# Substitutions in a minibinder against a Maritalea DUF1203 protein

An arginine in a surface loop marked the binding site on the target, a DUF1203 domain-containing protein from Maritalea. In the starting model, a 90-residue minibinder engaged both its charged side chain and its backbone. All structures and outcomes here were in silico predictions, not measurements.

Target sequence: MAIKFTPIPTTTAESWRNGGTDAHGQKPERRISDGRAPCRHCLKNVPEGDAVLLGAYKPFDAAGAFTETGPIFICEKPCKRFQGGTNEVPPVIAQRDQFLIRGYSADEKIDYRTGQIAKVSDLVSQAEKIFALEDVSFIHVRSAAYSCFTTRIDRAR

Starting binder: GVKLKDYEKYFKGLSALDIKLIKKMVYIIQLIENAVKELRAEKSKKEKKRLRNRISSLLGDFDDVAMRVRSKEAKKVVKKLEKEVKKALQ

Here is the predicted structure of the unmutated complex.
Amino acid sequence: MAIKFTPIPTTTAESWRNGGTDAHGQKPERRISDGRAPCRHCLKNVPEGDAVLLGAYKPFDAAGAFTETGPIFICEKPCKRFQGGTNEVPPVIAQRDQFLIRGYSADEKIDYRTGQIAKVSDLVSQAEKIFALEDVSFIHVRSAAYSCFTTRIDRAR
Amino acid sequence: GVKLKDYEKYFKGLSALDIKLIKKMVYIIQLIENAVKELRAEKSKKEKKRLRNRISSLLGDFDDVAMRVRSKEAKKVVKKLEKEVKKALQ
Repeated sequence: MAIKFTPIPTTTAESWRNGGTDAHGQKPERRISDGRAPCRHCLKNVPEGDAVLLGAYKPFDAAGAFTETGPIFICEKPCKRFQGGTNEVPPVIAQRDQFLIRGYSADEKIDYRTGQIAKVSDLVSQAEKIFALEDVSFIHVRSAAYSCFTTRIDRAR
Repeated sequence: GVKLKDYEKYFKGLSALDIKLIKKMVYIIQLIENAVKELRAEKSKKEKKRLRNRISSLLGDFDDVAMRVRSKEAKKVVKKLEKEVKKALQ
């Protein structure tokens, strides 16, 4: 089973850069990166000294008991959406030790068989194991300590 | 170019989610169409590269939304929209 990392939509990133509001109806907050602010569109750290936009993001299409909204950064400057190959781990993930991962059904409910803190060295293999469960539609990668959304994992095929 | 009104006839019987996803795809195609026009008119190598990166990013958006459409009926609409993407890139 092959996987891919799926960043946030370009349309969301462009909306925030062009005066749009975030998932809570607020204008994104502009900050200056210290070099460690992970952009959820290109999946790289925003370079030190460059502007970053902070806003609330809902990585779900529907509303329900399992949907969550929380903070993400994106580059203020237009950036190219991460387009990694099969099983290619993006830089913002590769540079860390571990992440929370959990699988979701197609109707966006958590699959409670799947939640775990995974070492980055095992992330691809653990995602493949989770996708062996037929009911799992997608996986979230979230920060281990605070559950902030980082990216989505989908089946590559 | 592609217009949402031309696809509204297909919404009958579709879920609210599938309709939302189809609307997103139409909007993404419109953005791609405009970006291609802009690319064709642009003379700067630097700006052409930025526009190609943007088009590539928008194609990724489209593919990800298309993959999430659920019903067989809605997937038929997705196939029509995929043809529009190819047309927009020509």

That arginine, target R81, formed salt bridges with D61 and D64 on the binder's third helix and backbone hydrogen bonds with its S57 and G60. From the second helix, binder L17, K20 and K24 met the target's own D61. Each mutant was compared with the parent sequence, meaning the best design up to that point.

## L to H at position 31, S to H at position 56

Against the parent sequence, this mutant came second in predicted binding. Binder H31 rested on target T11, which leucine had only grazed. H56 kept the backbone hydrogen bond to target Q83 but lacked serine's side-chain bond, a plausible cost. Binder N53 also left target K80.

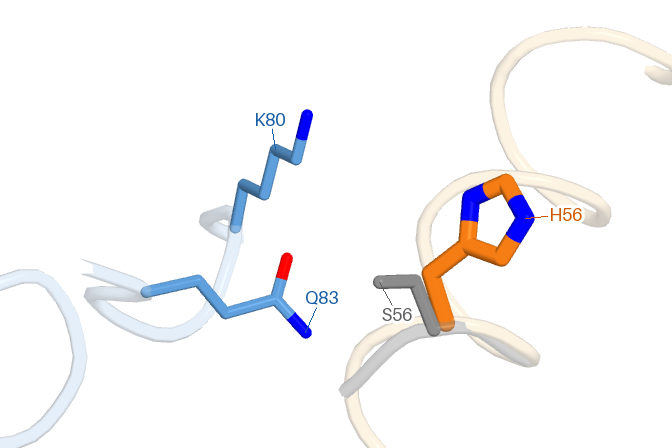
S to H at binder position 56 near target K80 and Q83, with the old side chain gray, the new one orange and target residues blue. In every panel, a dashed line is a polar contact in that particular model; only those that persist from model to model count as bonds in the text.

## R to K at position 54, R to I at position 68

These substitutions badly hurt predicted binding, and no reliable complex emerged. Binder R54 had formed a salt bridge with target E14, and R68 with target D61. Lysine keeps the charge with less reach, while isoleucine removes it, so either could have contributed.

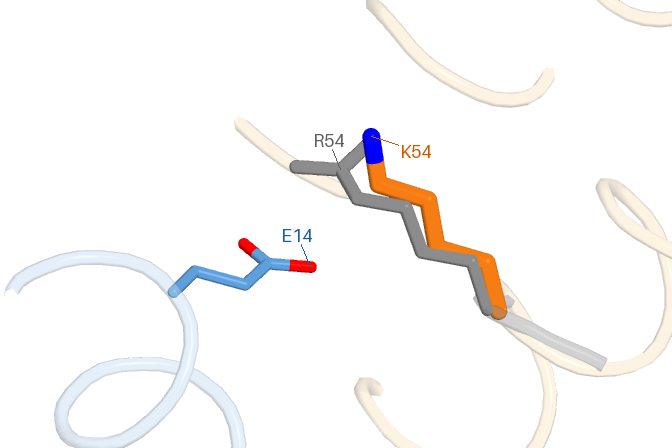
R to K at position 54 near target E14, overlaid on the earlier pose.

## S to T at position 56, S to A at position 57

Introduced into the parent sequence, this pair produced a large loss in predicted binding, leaving the binder's placement uncertain. Binder S56 had hydrogen-bonded to target Q83, and S57 to the backbone of target R81. Threonine's extra methyl may have crowded the site, and alanine has no hydroxyl to offer.

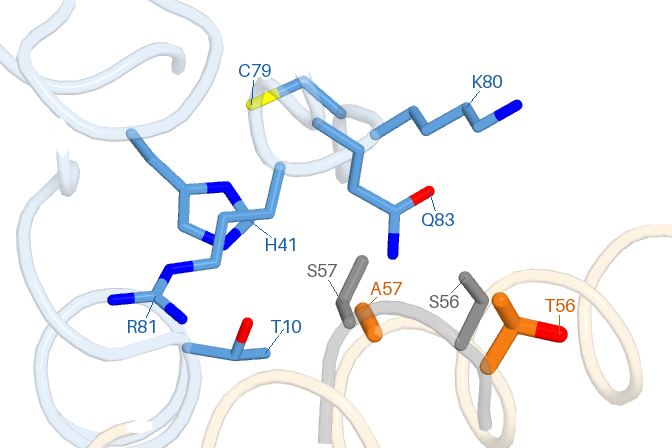
S to T at position 56 and S to A at position 57 among target T10, R81 and Q83.

## D to N at position 61, D to Q at position 64

The predicted outcome was a severe loss of binding, with no dependable model of the complex. Binder D61 had hydrogen-bonded to the backbone of target T10 and T11 and paired with R81, while D64 bridged target K4 and R81. Neutral amides cannot form salt bridges, which probably mattered beside these positive charges.

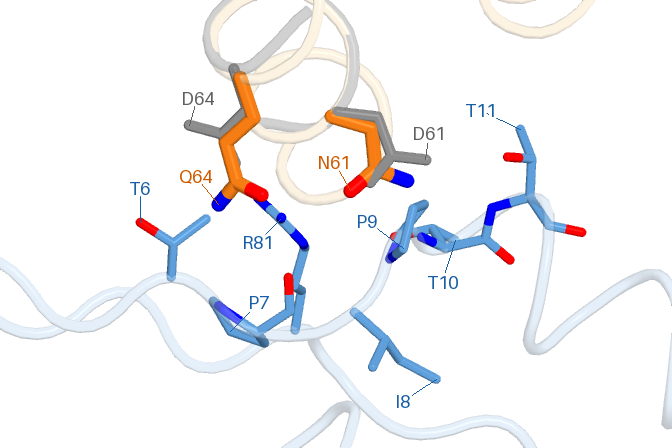
D to N at position 61 and D to Q at position 64 near target T10 and R81, overlaid on the earlier pose.

## I to A at position 28, N to D at position 53

For this mutant, modelled binding improved, and it became the parent sequence. Binder A28 gave up a marginal contact with target T11. D53 lay against target K80 as asparagine had, but brought a complementary charge, and later models showed a salt bridge there. That offered a likely explanation, although the substitutions were not separated.

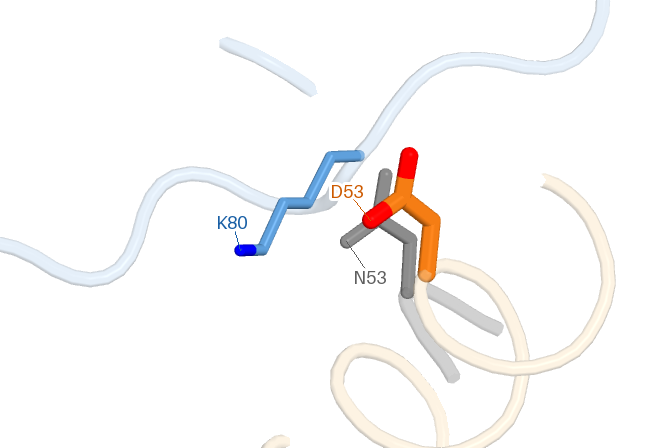
N to D at position 53 beside target K80.

## L to S at position 31, L to F at position 58

Following these substitutions, the target was expected to be bound about as well as by the parent sequence, which was retained. Binder F58 extended leucine's contact with target T10 to T11 and E14, while S31 lost a faint touch on T11. Broader contact brought no net benefit.

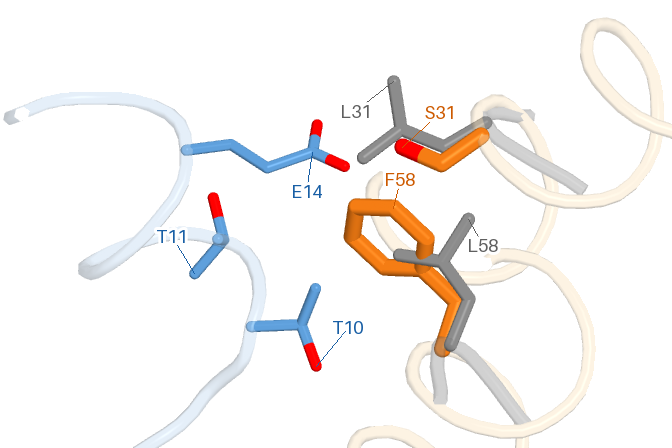
L to S at position 31 and L to F at position 58 near target T10, T11 and E14.

## V to A at position 36, D to N at position 63

Mutant versus parent sequence: the predicted advantage went to the mutant, which became the new parent. Neither binder position made steady contact with the target before or after, so the contacts did not explain the gain.

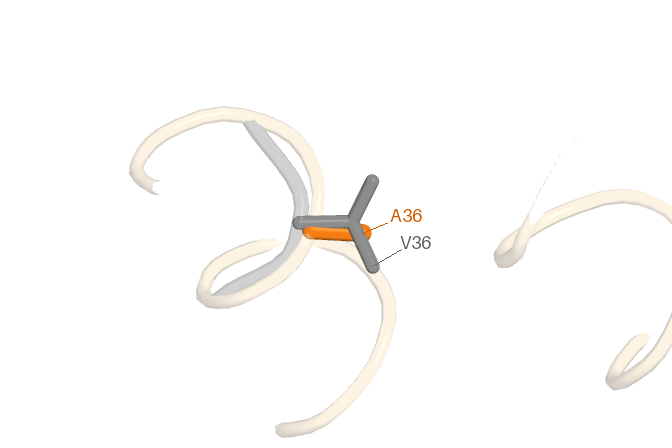
V to A at position 36, with no target residue close enough to draw.

## E to K at position 47, K to R at position 48

This change was neutral for predicted binding and was not kept. Neither binder position engaged the target in either form, which may be why even a charge reversal made little difference.

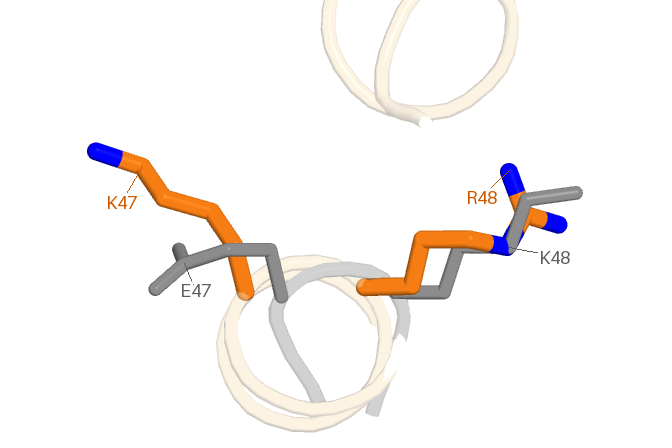
E to K at position 47 and K to R at position 48, with no target residue close enough to draw.

## S to A at position 56, L to D at position 58

In the parent sequence, these substitutions produced a steep drop in predicted binding, and the binder found no convincing placement. Alanine removed the hydroxyl that had bonded to target Q83. Aspartate replaced a leucine resting on target T10, plausibly putting a charge where nonpolar contact was preferred.

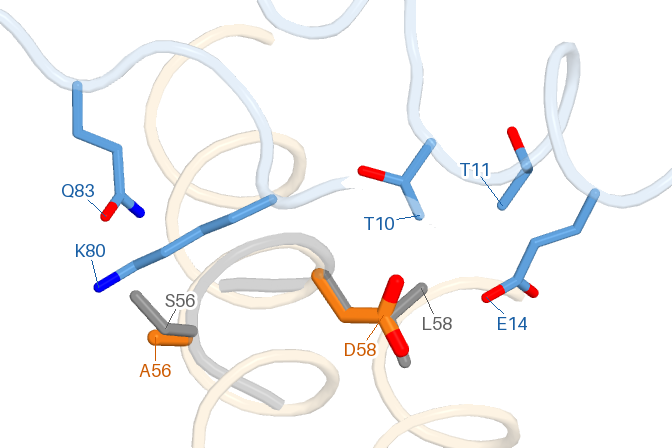
S to A at position 56 and L to D at position 58 near target T10, E14 and Q83, overlaid on the earlier pose.

## Y to F at position 27, D to A at position 64

The computed outcome was no real change in binding, and the parent sequence stayed. Binder F27 lay on target T11 just as tyrosine had. A64 lost the salt bridges to target K4 and R81, which therefore seemed dispensable. This pointed to binder D61 as the more important of the aspartates replaced together earlier.

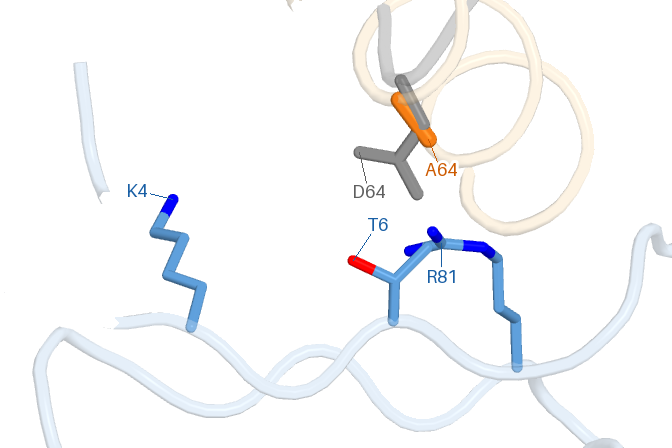
D to A at position 64 near target K4, T6 and R81.

## K to H at position 20, S to L at position 56

For this mutant, predicted binding deteriorated sharply. Binder H20 still hydrogen-bonded to target D61 but lacked lysine's salt bridge. L56 held target Q83 only through its backbone, and binder S57 stopped packing against target R81. Either substitution could have been costly.

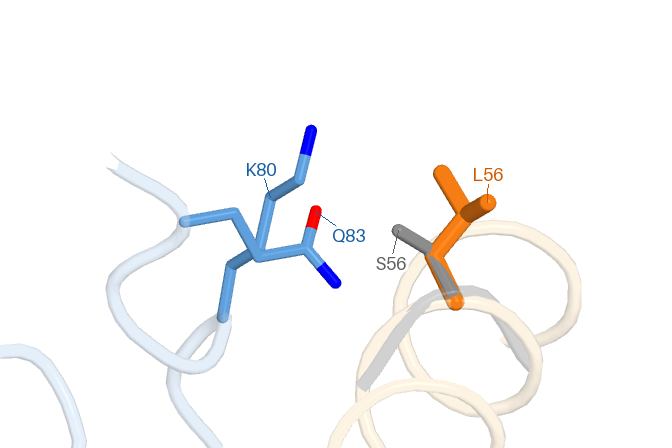
S to L at position 56 near target K80 and Q83.

## L to N at position 31, S to A at position 56

Following these substitutions, the target was predicted to be bound far worse than by the parent sequence. Binder N31 only brushed target T11, while A56 lost the side-chain bond to Q83. Contacts from binder K20, Y27 and D53 also dropped away. Since position 31 had tolerated polar serine, the missing hydroxyl at position 56 was the likelier cause.

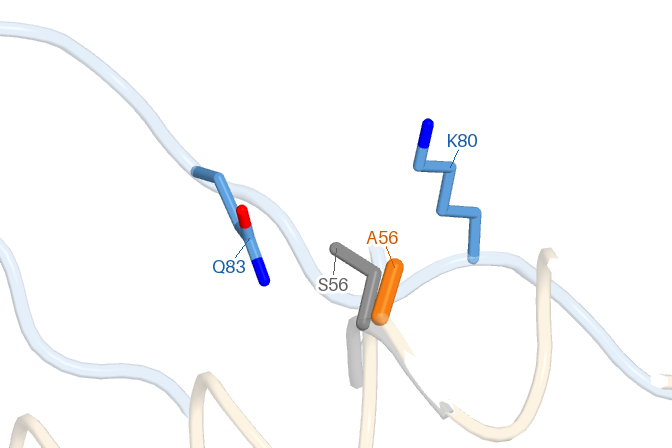
S to A at position 56 near target K80 and Q83.

## Y to H at position 27, D to E at position 53

Between mutant and parent sequence, predicted binding favored the parent. The smaller ring of binder H27 scarcely reached target T11. E53 kept the negative charge yet lost contact with target K80, suggesting that side-chain length mattered too.

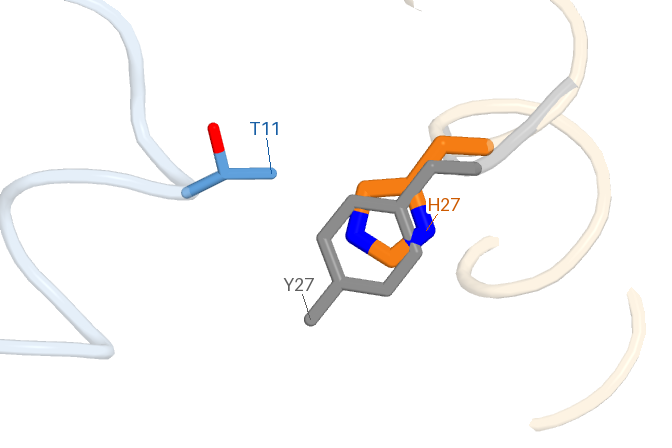
Y to H at position 27 near target T11.

## S to P at position 56, M to A at position 67

This change greatly hurt predicted binding. Binder A67 settled against target R157, which methionine had only skimmed. P56 lost the side-chain bond to target Q83, and binder D53 and S57 no longer packed on target K80 and R81. Proline lacks a backbone NH and may also have distorted the helix.

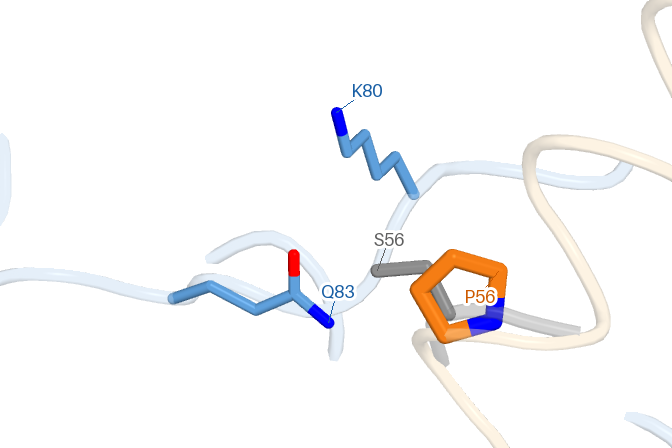
S to P at position 56 near target K80 and Q83.

## Y to S at position 27, M to W at position 67

Introduced into the parent sequence, this pair produced a loss in predicted binding. Binder S27 no longer reached target T11, while W67 gained contact with target D154 and R157. The new contact may have failed to make up for the lost ring, or been unfavorable itself.

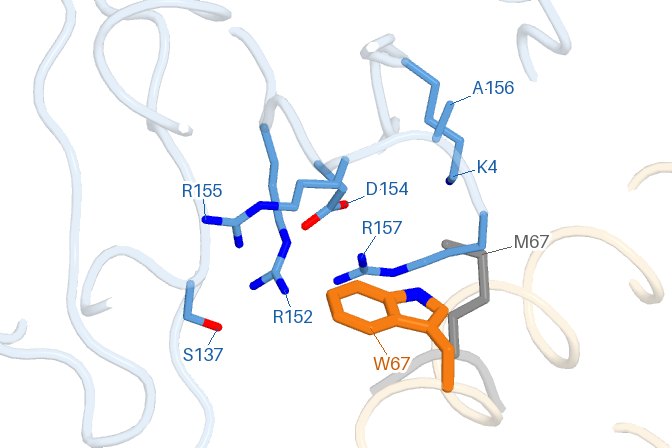
M to W at position 67 near target D154 and R157.

## K to F at position 20, R to M at position 54

The modelled outcome was a large loss of binding. Binder F20 still lay against target D61 but lost lysine's salt bridge and hydrogen bond. M54 hardly touched target E14, arginine's former partner. Nonpolar side chains apparently could not replace positive charges facing these acids.

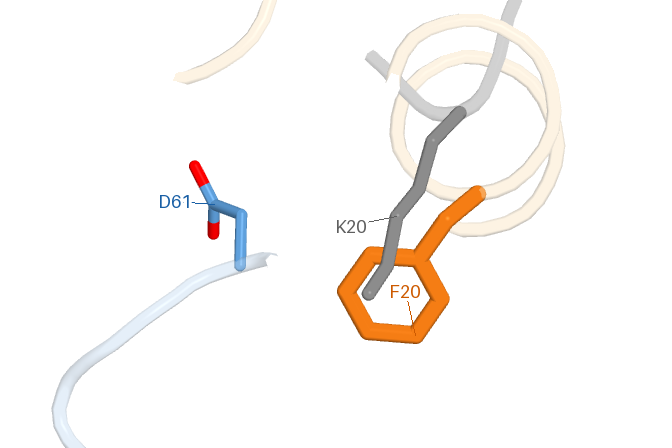
K to F at position 20 beside target D61.

## V to Y at position 65, M to G at position 67

For this mutant, binding was predicted to improve, and both substitutions were kept. Binder Y65 reached target P9, which valine had not, and aromatic rings often pack well on proline. G67 shed methionine's faint contacts, while binder D64 left target K4 and approached the like-charged D154. The new ring contact was a plausible, though unisolated, source of the gain.

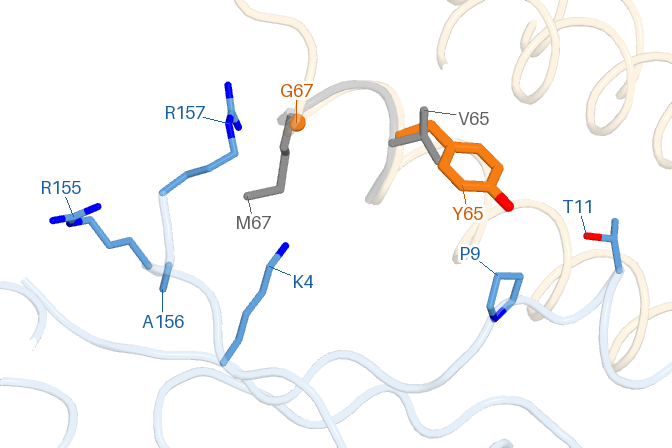
V to Y at position 65 and M to G at position 67 near target P9 and R157.

## What the target wanted from a binder

The best design carried A28, A36, D53, N63, Y65 and G67. Its interface was modelled confidently, and its predicted binding far exceeded that of the start.

Final binder: GVKLKDYEKYFKGLSALDIKLIKKMVYAIQLIENAAKELRAEKSKKEKKRLRDRISSLLGDFNDYAGRVRSKEAKKVVKKLEKEVKKALQ

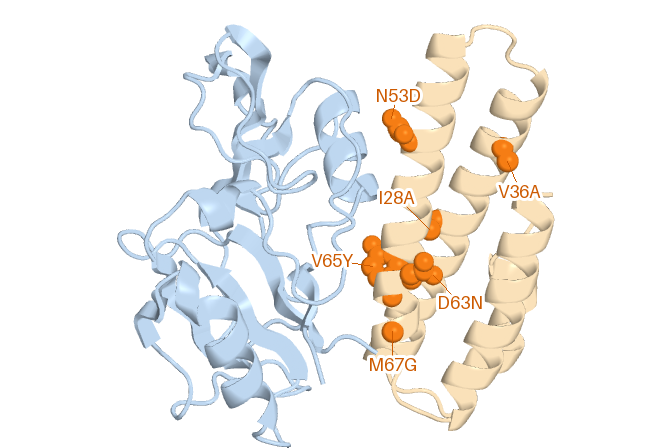
The final complex, with the target pale blue, the binder pale orange and side chains that differ from the start as orange spheres.

Substitutions always came in pairs, so preferences at single positions remained inferences. The predictions favored a polar core on the binder's third helix: S56 for target Q83, S57 for the backbone of target R81, and D61 for target T10, T11 and R81. Every mutant that replaced S56 fared worse.

Around that core, they favored complementary charges, with binder K20 facing target D61, R54 facing E14 and D53 facing K80. They also favored a phenyl-sized ring at position 27 for target T11, a nonpolar side chain at 58 for T10 and tyrosine at 65 for P9. Binder positions 31, 47, 48 and 64 appeared more tolerant. The changes to avoid, by these predictions, were losing the serine hydroxyls, neutralizing binder D61, lengthening D53 and putting nonpolar side chains in place of K20 and R54.